Biochemist: The target is an anaphase-promoting complex subunit 10-like protein from Palaemonidae, and the binder is a 74-residue minibinder. How does the starting design sit?

Target: MTSLSSSELPGEDQDKFDVGKDAVWSVSSYQEGYGVEELTDPSLHTYWKSSGPLPHQVNIQFKKKTTLDDVWLYVDCNMDKANTPSKVAIRCGRDFNHLQEVKVVNLPKPTGWVLIPLYDPEGKYIKAKVLQIAVLSVLGIGRNACIRCIKVHSPAESNNDAIEA
Starting binder: MKKYHIRIGPSYLELMREVVREHPELAERFARFERALRRSGRGGLYVSSSGFPSPAEAEEGLAALQEIRRLIAQ

Co-folded model of the target and the binder:
């Protein structure tokens, strides 16, 4: 969480590609007026808010098998208090019935953009058709989660998609 | 029926249109789905179950969407 400020945008200093922009996004639950489309809105005044039980899920399906570099989450305990995610899992696979857990991240007091690098056990890039971000817990006693933005990037060097090789 | 809220990227929507051209049995169902699409104030495309005239039509829209997504993902 170092070197980031409110004036910096995820991925801009490395020319990474935003692969979430053209994907299909769905959520496990939502409150009216705080739906899935808020997650791709760069305005940090809006947010998705869940309404169902934990764990909450953000499900992302790409057009094709996609090389992934990182996920950025905007989560802020000063704004969202008890509804702030405190533990998230990142899962990837060929479809939502064949997910593998890539990473679990604890967020004890998040205050803005959180960078989550993605890699397999050998340290290589992950290739996936689907990505799931699961909120496993929140800071408060309640169960609902707020996330203000999610960005998903592929590496700058993979814009030609090495899957064909 | 279960409520849903789905955001669809613009180039994914174009891919859906291409699939439907090759699968004319989906054309009428997709046309109803496309009529339920809304733009957010910030330009995103989304569909919700409440955007259909009835719960039955919302269910049919979701089924059509999922079938097209399956064809794309194969």
């Amino acid at each position: 969480m170092t070197s980031l400020s409110s004036s910096e945008l995820p991925g801009e200093d490395q020319d990474k590609f935003d692969v979430g922009k053209d994907a299909v996004w769905s959520v496990s639950s939502y409150q009216e007026g705080y739906g899935v489309e808020e997650l791709t809105d760069p305005s940090l005044h809006t947010y998705w808010k869940s309404s169902g039980p934990l764990p909450h899920q953000v499900n992302i399906q790409f057009k094709k098998k996609t090389t992934l570099d990182d996920v950025w989450l905007y989560v802020d305990c000063n704004m969202d208090k008890a509804n702030t995610p405190s533990k998230v899992a990142i899962r990837c696979g060929r479809d939502f019935n064949h997910l593998q857990e890539v990473k679990v991240v604890n967020l004890p007091k998040p205050t803005g953009w959180v960078l989550i690098p993605l890699y397999d056990p050998e340290g290589k890039y992950i290739k996936a058709k689907v990505l799931q971000i699961a909120v496993l817990s929140v800071l408060g006693i309640g169960r609902n989660a707020c996330i203000r933005c999610i960005k998903v990037h592929s590496p700058a060097e993979s814009n030609n998609d090495a899957i064909e090789a | 029926m279960k409520k849903y809220h789905i955001r669809i990227g613009p180039s994914y929507l174009e891919l859906m249109r291409e699939v439907v051209r090759e699968h004319p049995e989906l054309a009428e169902r997709f046309a109803r789905f496309e009529r339920a699409l809304r733009r957010s104030g910030r330009g995103g495309l989304y569909v919700s179950s409440s955007g259909f005239p009835s719960p039955a039509e919302a269910e049919e829209g979701l089924a059509a969407l999922q079938e097209i997504r399956r064809l794309i993902a194969q």

Structural biologist: Its first strand runs beside the target's Trp25, with backbone hydrogen bonds from the binder's Arg7 to Trp25 and from its Gly9 to Ala23. Arg7 also reaches the target's Lys21, Val36, Glu37 and Thr40. On one side, the binder's Ser11, Tyr12, Leu15 and Arg69 cover Asp22, Val24, Gln61, Phe62 and Lys63; on the other, its Arg42 and Tyr46 meet Asp41 and Glu37. All of this, poses and binding outcomes alike, is computed; nobody has measured it.

Biochemist: The first step combines p.Lys3Arg, p.His5Asp and p.Ala64Ile. In the binder, Lys3 packs against the target's Tyr30, His5 packs on Tyr30, Gly35 and Val36 and hydrogen-bonds to Glu37, and Ala64 has no lasting contact. What happens?

Structural biologist: Predicted binding is improved, so all three replacements are carried forward. Arg3 keeps Tyr30 and adds a hydrogen bond to its backbone. Asp5 gives up Glu37 but bonds to the backbone of Val36, while Ile64 still touches nothing steadily. The new backbone hydrogen bonds may help, though the three changes can't be separated.

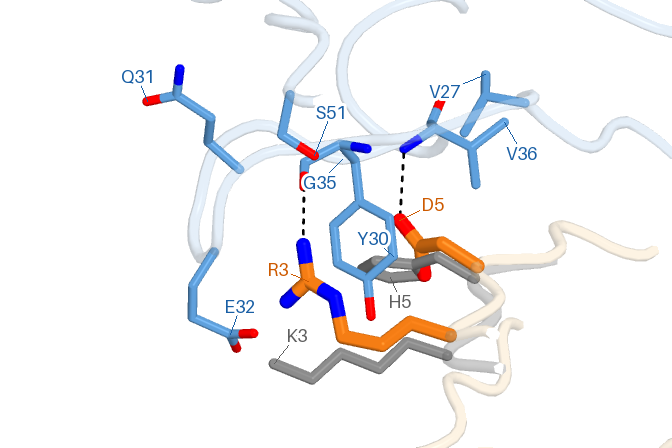
Close-up of p.His5Asp and p.Lys3Arg, with old side chains gray, new ones orange and target residues, including Tyr30, Glu32 and Val36, in blue. Only one of the repeated predictions is pictured each time, with dashes for its possible hydrogen bonds; the description keeps to bonds found in a majority of the models.

Biochemist: Next is p.Ser40Tyr. In the current lead, the binder's Ser40 packs on the target's Glu37 and hydrogen-bonds to it.

Structural biologist: This one scores far below the current lead, which stays as it was. Tyr40 still packs on Glu37 but swaps the hydrogen bond there for one to Asp41, and the binder's Asp5 ends up near Glu37, negative beside negative. The larger ring probably disturbs a spot that suits a small side chain.

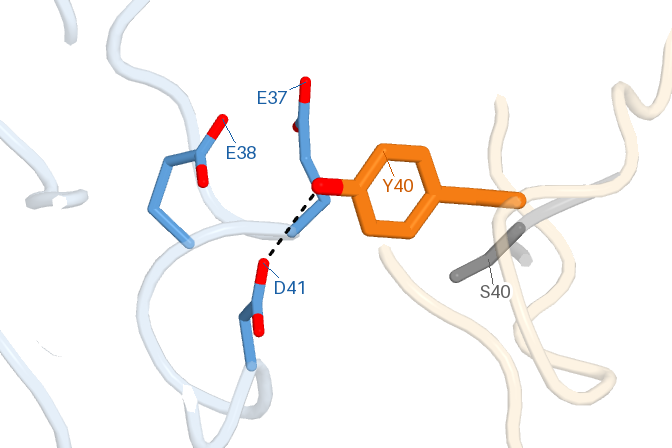
Close-up of p.Ser40Tyr with the target's Glu37, Glu38 and Asp41.

Biochemist: Then p.Arg3Lys, p.Ile6Thr and p.Ser11Met together. The binder's Arg3 holds Tyr30, Ile6 lightly brushes the strand around Trp25, and Ser11 packs on and hydrogen-bonds to Asp22 and Lys63.

Structural biologist: The trio is a far poorer predicted binder and is dropped. The model finds no placement it can trust, so there are no new contacts to read. Methionine can't replace serine's side-chain hydrogen bonds, which may contribute, but the blame can't be divided.

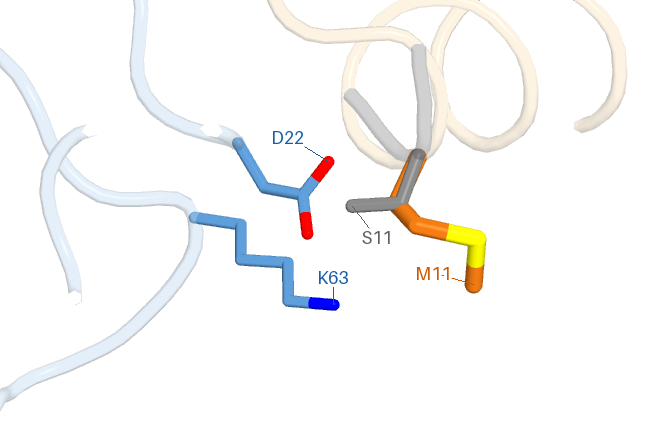
Close-up of p.Ser11Met with the target's Asp22 and Lys63.

Biochemist: The next step pairs p.Gly9Ala with p.Ser48Gly. Gly9 makes the backbone hydrogen bond to the target's Ala23; Ser48 only grazes Tyr30.

Structural biologist: It underperforms the current lead in silico by a wide margin, and the lead is kept. The binder moves to a different pose, where Ala9 lies lightly against Tyr119 and Gly48 makes no steady contact. Even a methyl group may be too much at position 9, but Ser48 changed too.

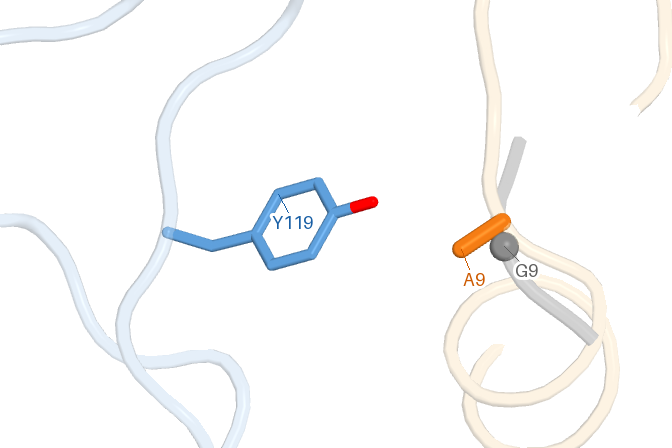
Close-up of p.Gly9Ala near the target's Tyr119, with the old binder laid onto the new pose.

Biochemist: What about p.Arg7Thr with p.Leu15Lys? The binder's Arg7 packs on Trp25 and Thr40, and hydrogen-bonds to Thr40 and the Lys21 backbone; Leu15 packs on Lys63.

Structural biologist: Together they are predicted to impair binding severely, so neither is kept. Thr7 retains the backbone pairing with Trp25 and packs on Val36 and Glu37, but the long side chain's hydrogen bonds are gone. Lys15 loses its contact, plausibly because it brings a positive charge towards Lys63. The pose shifts as well.

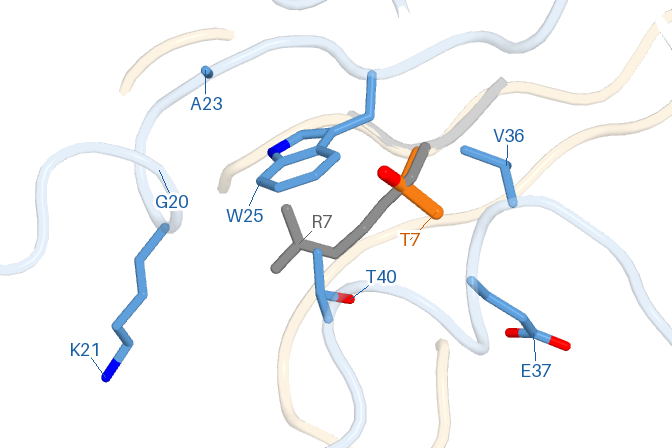
Close-up of p.Arg7Thr with target residues including Lys21, Trp25, Val36, Glu37 and Thr40.

Biochemist: Now a single replacement, p.Tyr46Ile, where the binder's Tyr46 packs on the target's Glu37.

Structural biologist: The isoleucine version outperforms the current lead in silico and takes its place. Ile46 still packs on Glu37, and the binder's Arg38 now forms a salt bridge with that same residue. A mid-sized, greasy side chain may simply fit better here than a bulky ring.

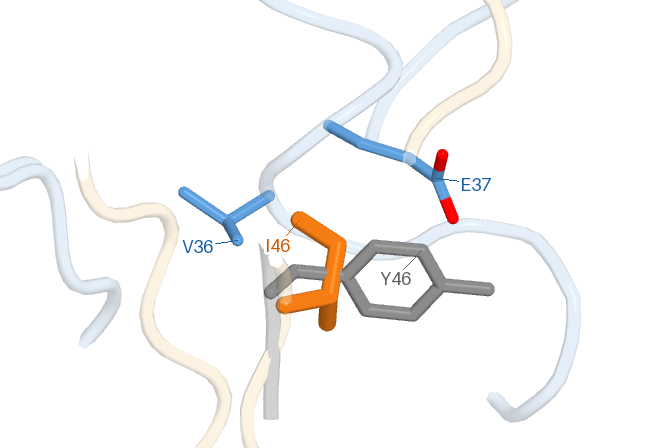
Close-up of p.Tyr46Ile with the target's Val36 and Glu37.

Biochemist: Position 5 comes up again, alone this time: p.Asp5Ile. The binder's Asp5 packs on Tyr30 and Val36 and hydrogen-bonds to the Val36 backbone.

Structural biologist: Predicted binding is greatly reduced, and Asp5 stays. The binder lands in another pose, where Ile5 pairs backbone to backbone with Trp113 and Leu115. Isoleucine has no polar side-chain group to replace aspartate's hydrogen bond, which likely matters.

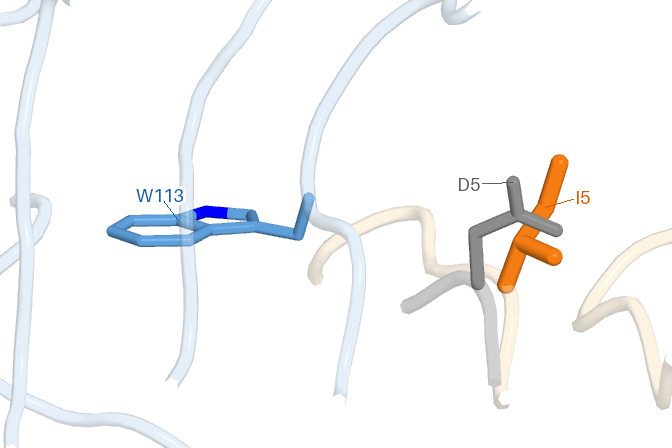
Close-up of p.Asp5Ile near the target's Trp113, with the old binder laid onto the new pose.

Biochemist: Then p.Ser11Glu, p.Ile46Ala and p.Ser50His. The binder's Ser11 bonds to Asp22 and Lys63, Ile46 packs on Glu37, and Ser50 lies lightly near Tyr30 and Glu32.

Structural biologist: The triple change scores far below the current lead and goes no further. His50 gains a hydrogen bond to Tyr30, but Ala46 hardly reaches Glu37, and the binder's Arg7 and Ser40 lose hydrogen bonds to Thr40 and Glu37. Glu11 also sits beside Asp22, where two negative charges should repel. Which change costs most is unknown.

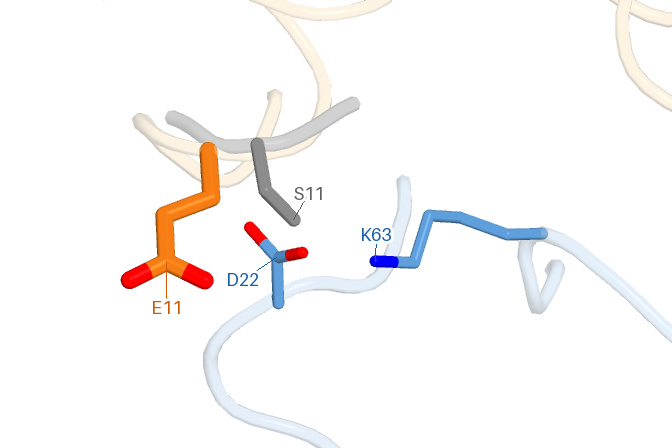
Close-up of p.Ser11Glu with the target's Asp22 and Lys63.

Biochemist: Next, p.Pro10Phe with p.Arg42Ser. Pro10 sits loosely near the target's Lys21 and Asp22, while the binder's Arg42 packs on Asp41 and forms a salt bridge with it.

Structural biologist: As a pair they are predicted to improve binding, and both enter the current lead. Ser42 gives up the salt bridge but hydrogen-bonds to Thr40 and the Glu37 backbone, still packing on Asp41. Phe10 has no steady target contact. Small, polar serine may suit this edge, though the pair was never split.

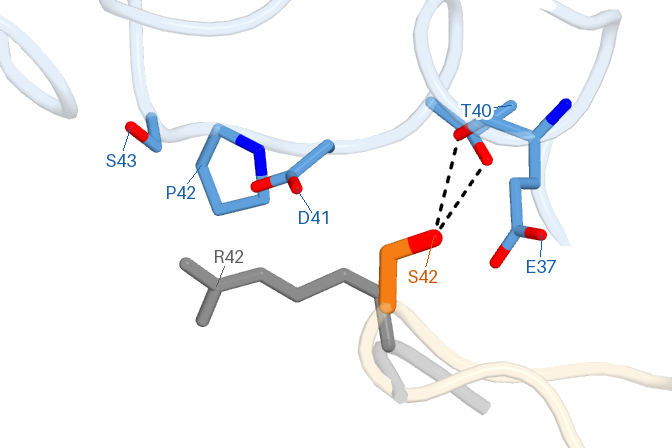
Close-up of p.Arg42Ser with target residues including Glu37, Thr40 and Asp41.

Biochemist: And p.Tyr12Leu? The binder's Tyr12 packs on Val24, Phe62 and Lys63 and hydrogen-bonds to Gln61.

Structural biologist: It is a poorer predicted binder, so Tyr12 remains. In a different pose, Leu12 packs on Pro117 and Tyr119 instead. Leucine lacks both the aromatic ring and the hydroxyl, a likely reason the original site is lost.

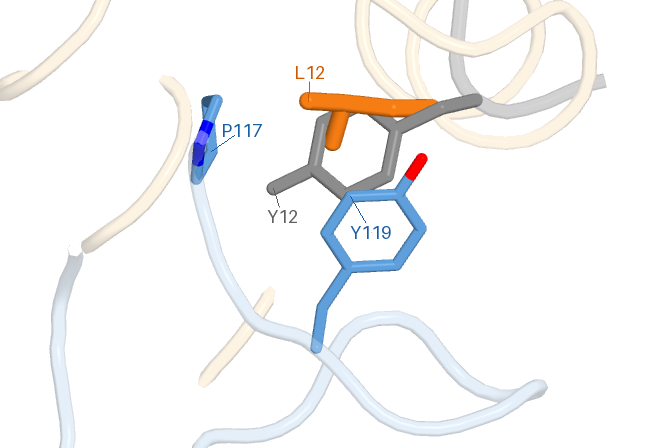
Close-up of p.Tyr12Leu near the target's Pro117 and Tyr119, with the old binder laid onto the new pose.

Biochemist: The following step makes three replacements: p.Arg7Glu, p.Tyr12Phe and p.Ile46Asp. Arg7 and Tyr12 hold the target's first strand and its surroundings, and Ile46 packs on Glu37.

Structural biologist: Predicted binding falls a long way, and the current lead stands. The pose changes: Glu7 packs on Val105 and pairs with Leu115, Phe12 packs on Tyr119, and Asp46 touches nothing steadily. Putting negative charges at positions 7 and 46, both near Glu37 in the lead, probably disfavors the old site.

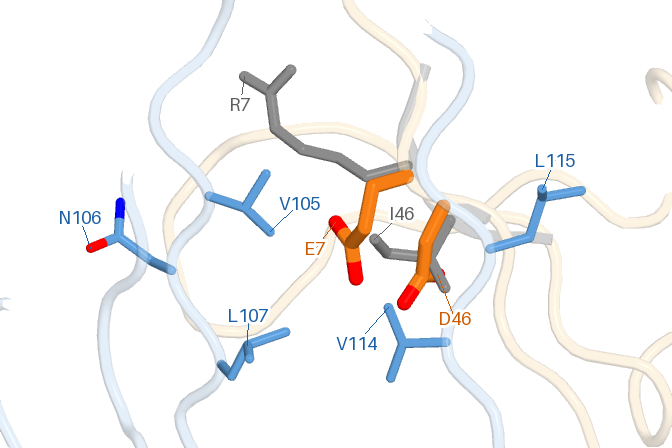
Close-up of p.Arg7Glu and p.Ile46Asp near target residues including Val105 and Leu115, with the old binder laid onto the new pose.

Biochemist: Another try at position 46 is p.Ile46Trp, with p.Ile72Val. Ile46 packs on the target's Glu37; Ile72 just meets Lys63.

Structural biologist: The pair scores below the current lead and is set aside. Trp46 still packs on Glu37, Val72 still just meets Lys63, and the binder's Ser50 even gains a hydrogen bond to Glu32. However, Ser40 no longer packs on Glu37, perhaps because tryptophan is so bulky.

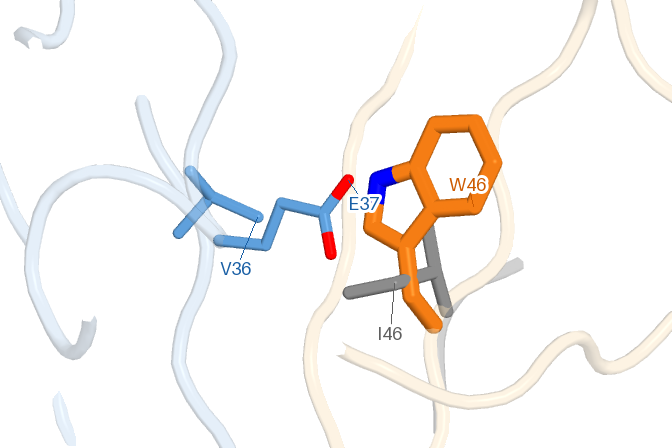
Close-up of p.Ile46Trp with the target's Val36 and Glu37.

Biochemist: Consider p.Gly9Arg and p.Arg69Thr. Gly9 pairs with the Ala23 backbone, and the binder's Arg69 packs on Val24 and Gln61 and hydrogen-bonds to Gln61.

Structural biologist: In silico, the double change underperforms by a large margin, so both originals stay. No trustworthy pose emerges, and the contacts can't explain why. A large, charged side chain in place of glycine is one plausible problem; the shorter threonine is another.

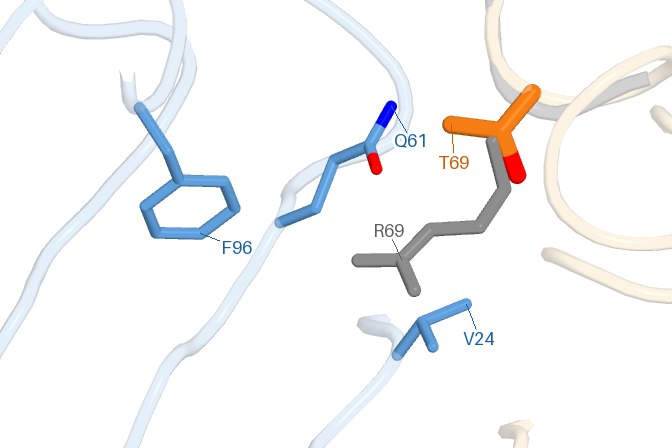
Close-up of p.Arg69Thr with the target's Val24, Gln61 and Phe96, the variant laid onto the earlier design's pose.

Biochemist: A subtler one: p.Ile8Leu, where the binder's Ile8 packs on the target's Val24.

Structural biologist: Even this is predicted to impair binding, and Ile8 is retained. Leu8 still packs on Val24, but the binder's Tyr12 loses its hydrogen bond to Gln61 and Arg69 stops packing there. The two side chains are equally greasy, so their different shapes may be what matters.

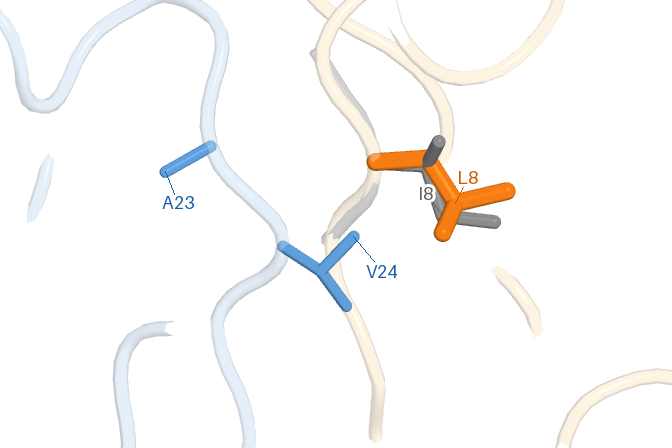
Close-up of p.Ile8Leu with the target's Ala23 and Val24.

Biochemist: What if p.Ser42Arg and p.Ile46Tyr bring back two starting residues? Ser42 hydrogen-bonds to Thr40 and the Glu37 backbone and packs on Asp41; Ile46 packs on Glu37.

Structural biologist: The reversal is a much poorer predicted binder, and the current lead keeps Ser42 and Ile46. Arg42 regains its salt bridge with Asp41 and Tyr46 packs on Glu37, but Ser42's hydrogen bonds disappear. The salt bridge apparently doesn't make up for the losses, whichever replacement causes them.

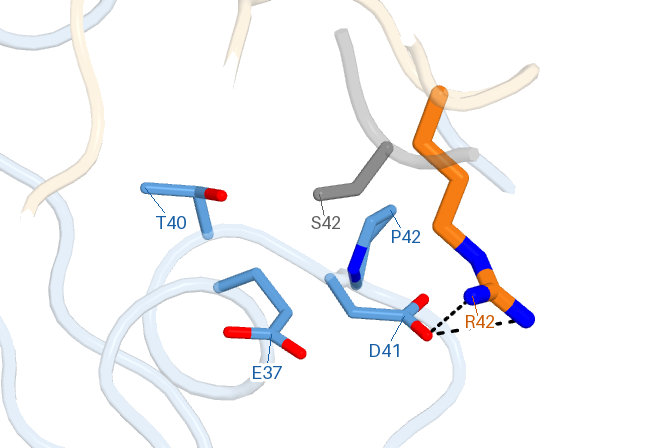
Close-up of p.Ser42Arg with target residues including Glu37, Thr40 and Asp41.

Biochemist: And p.Lys2Ala, where the binder's Lys2 has only a glancing contact with Ser28?

Structural biologist: Predicted binding is essentially unchanged, so the current lead keeps Lys2. Ala2 has no steady contact, which suggests that the lysine contributes little.

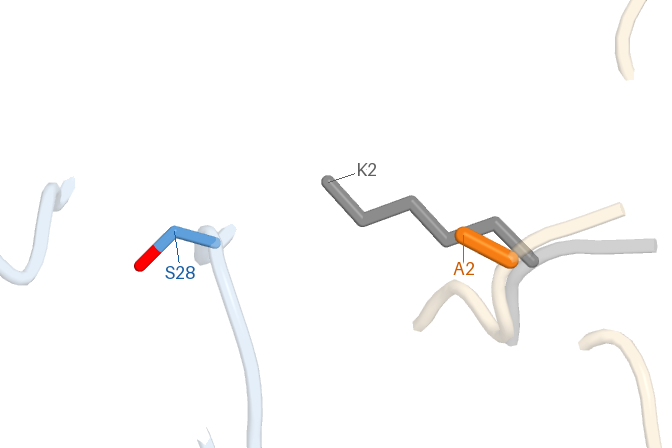
Close-up of p.Lys2Ala with the target's Ser28.

Biochemist: Which design comes out best overall?

Structural biologist: The one carrying p.Lys3Arg, p.His5Asp, p.Pro10Phe, p.Arg42Ser, p.Tyr46Ile and p.Ala64Ile. It is a far better predicted binder than the starting design, with a confidently modelled interface.

Best design: MKRYDIRIGFSYLELMREVVREHPELAERFARFERALRRSGSGGLIVSSSGFPSPAEAEEGLAILQEIRRLIAQ

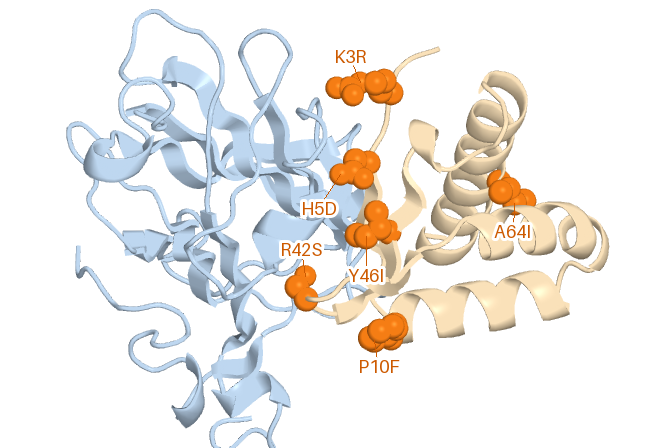
The whole final complex, with the target pale blue, the binder pale orange and the side chains that differ from the start shown as orange spheres.

Biochemist: So what does this target want from a binder?

Structural biologist: The predictions favor a first strand that pairs with Ala23 and Trp25, with glycine at position 9; both larger residues tried there did badly, though always alongside another change. Position 5 wants aspartate rather than isoleucine, and position 8 isoleucine rather than leucine. Position 12 wants tyrosine, for its ring and its hydrogen bond to Gln61.

Around the target's Glu37, keep serine at position 40, not tyrosine. At 46, isoleucine beats tyrosine directly, while alanine, aspartate and tryptophan did worse only in combinations. Serine at 42 looks better than arginine, again from paired changes.

Long, positive arginines at 3, 7 and 69 and small, polar serine at 11 appear worth keeping, but none was tested alone. Avoid adding negative charge near Asp22 or Glu37 without a compensating contact, and don't expect much from position 2.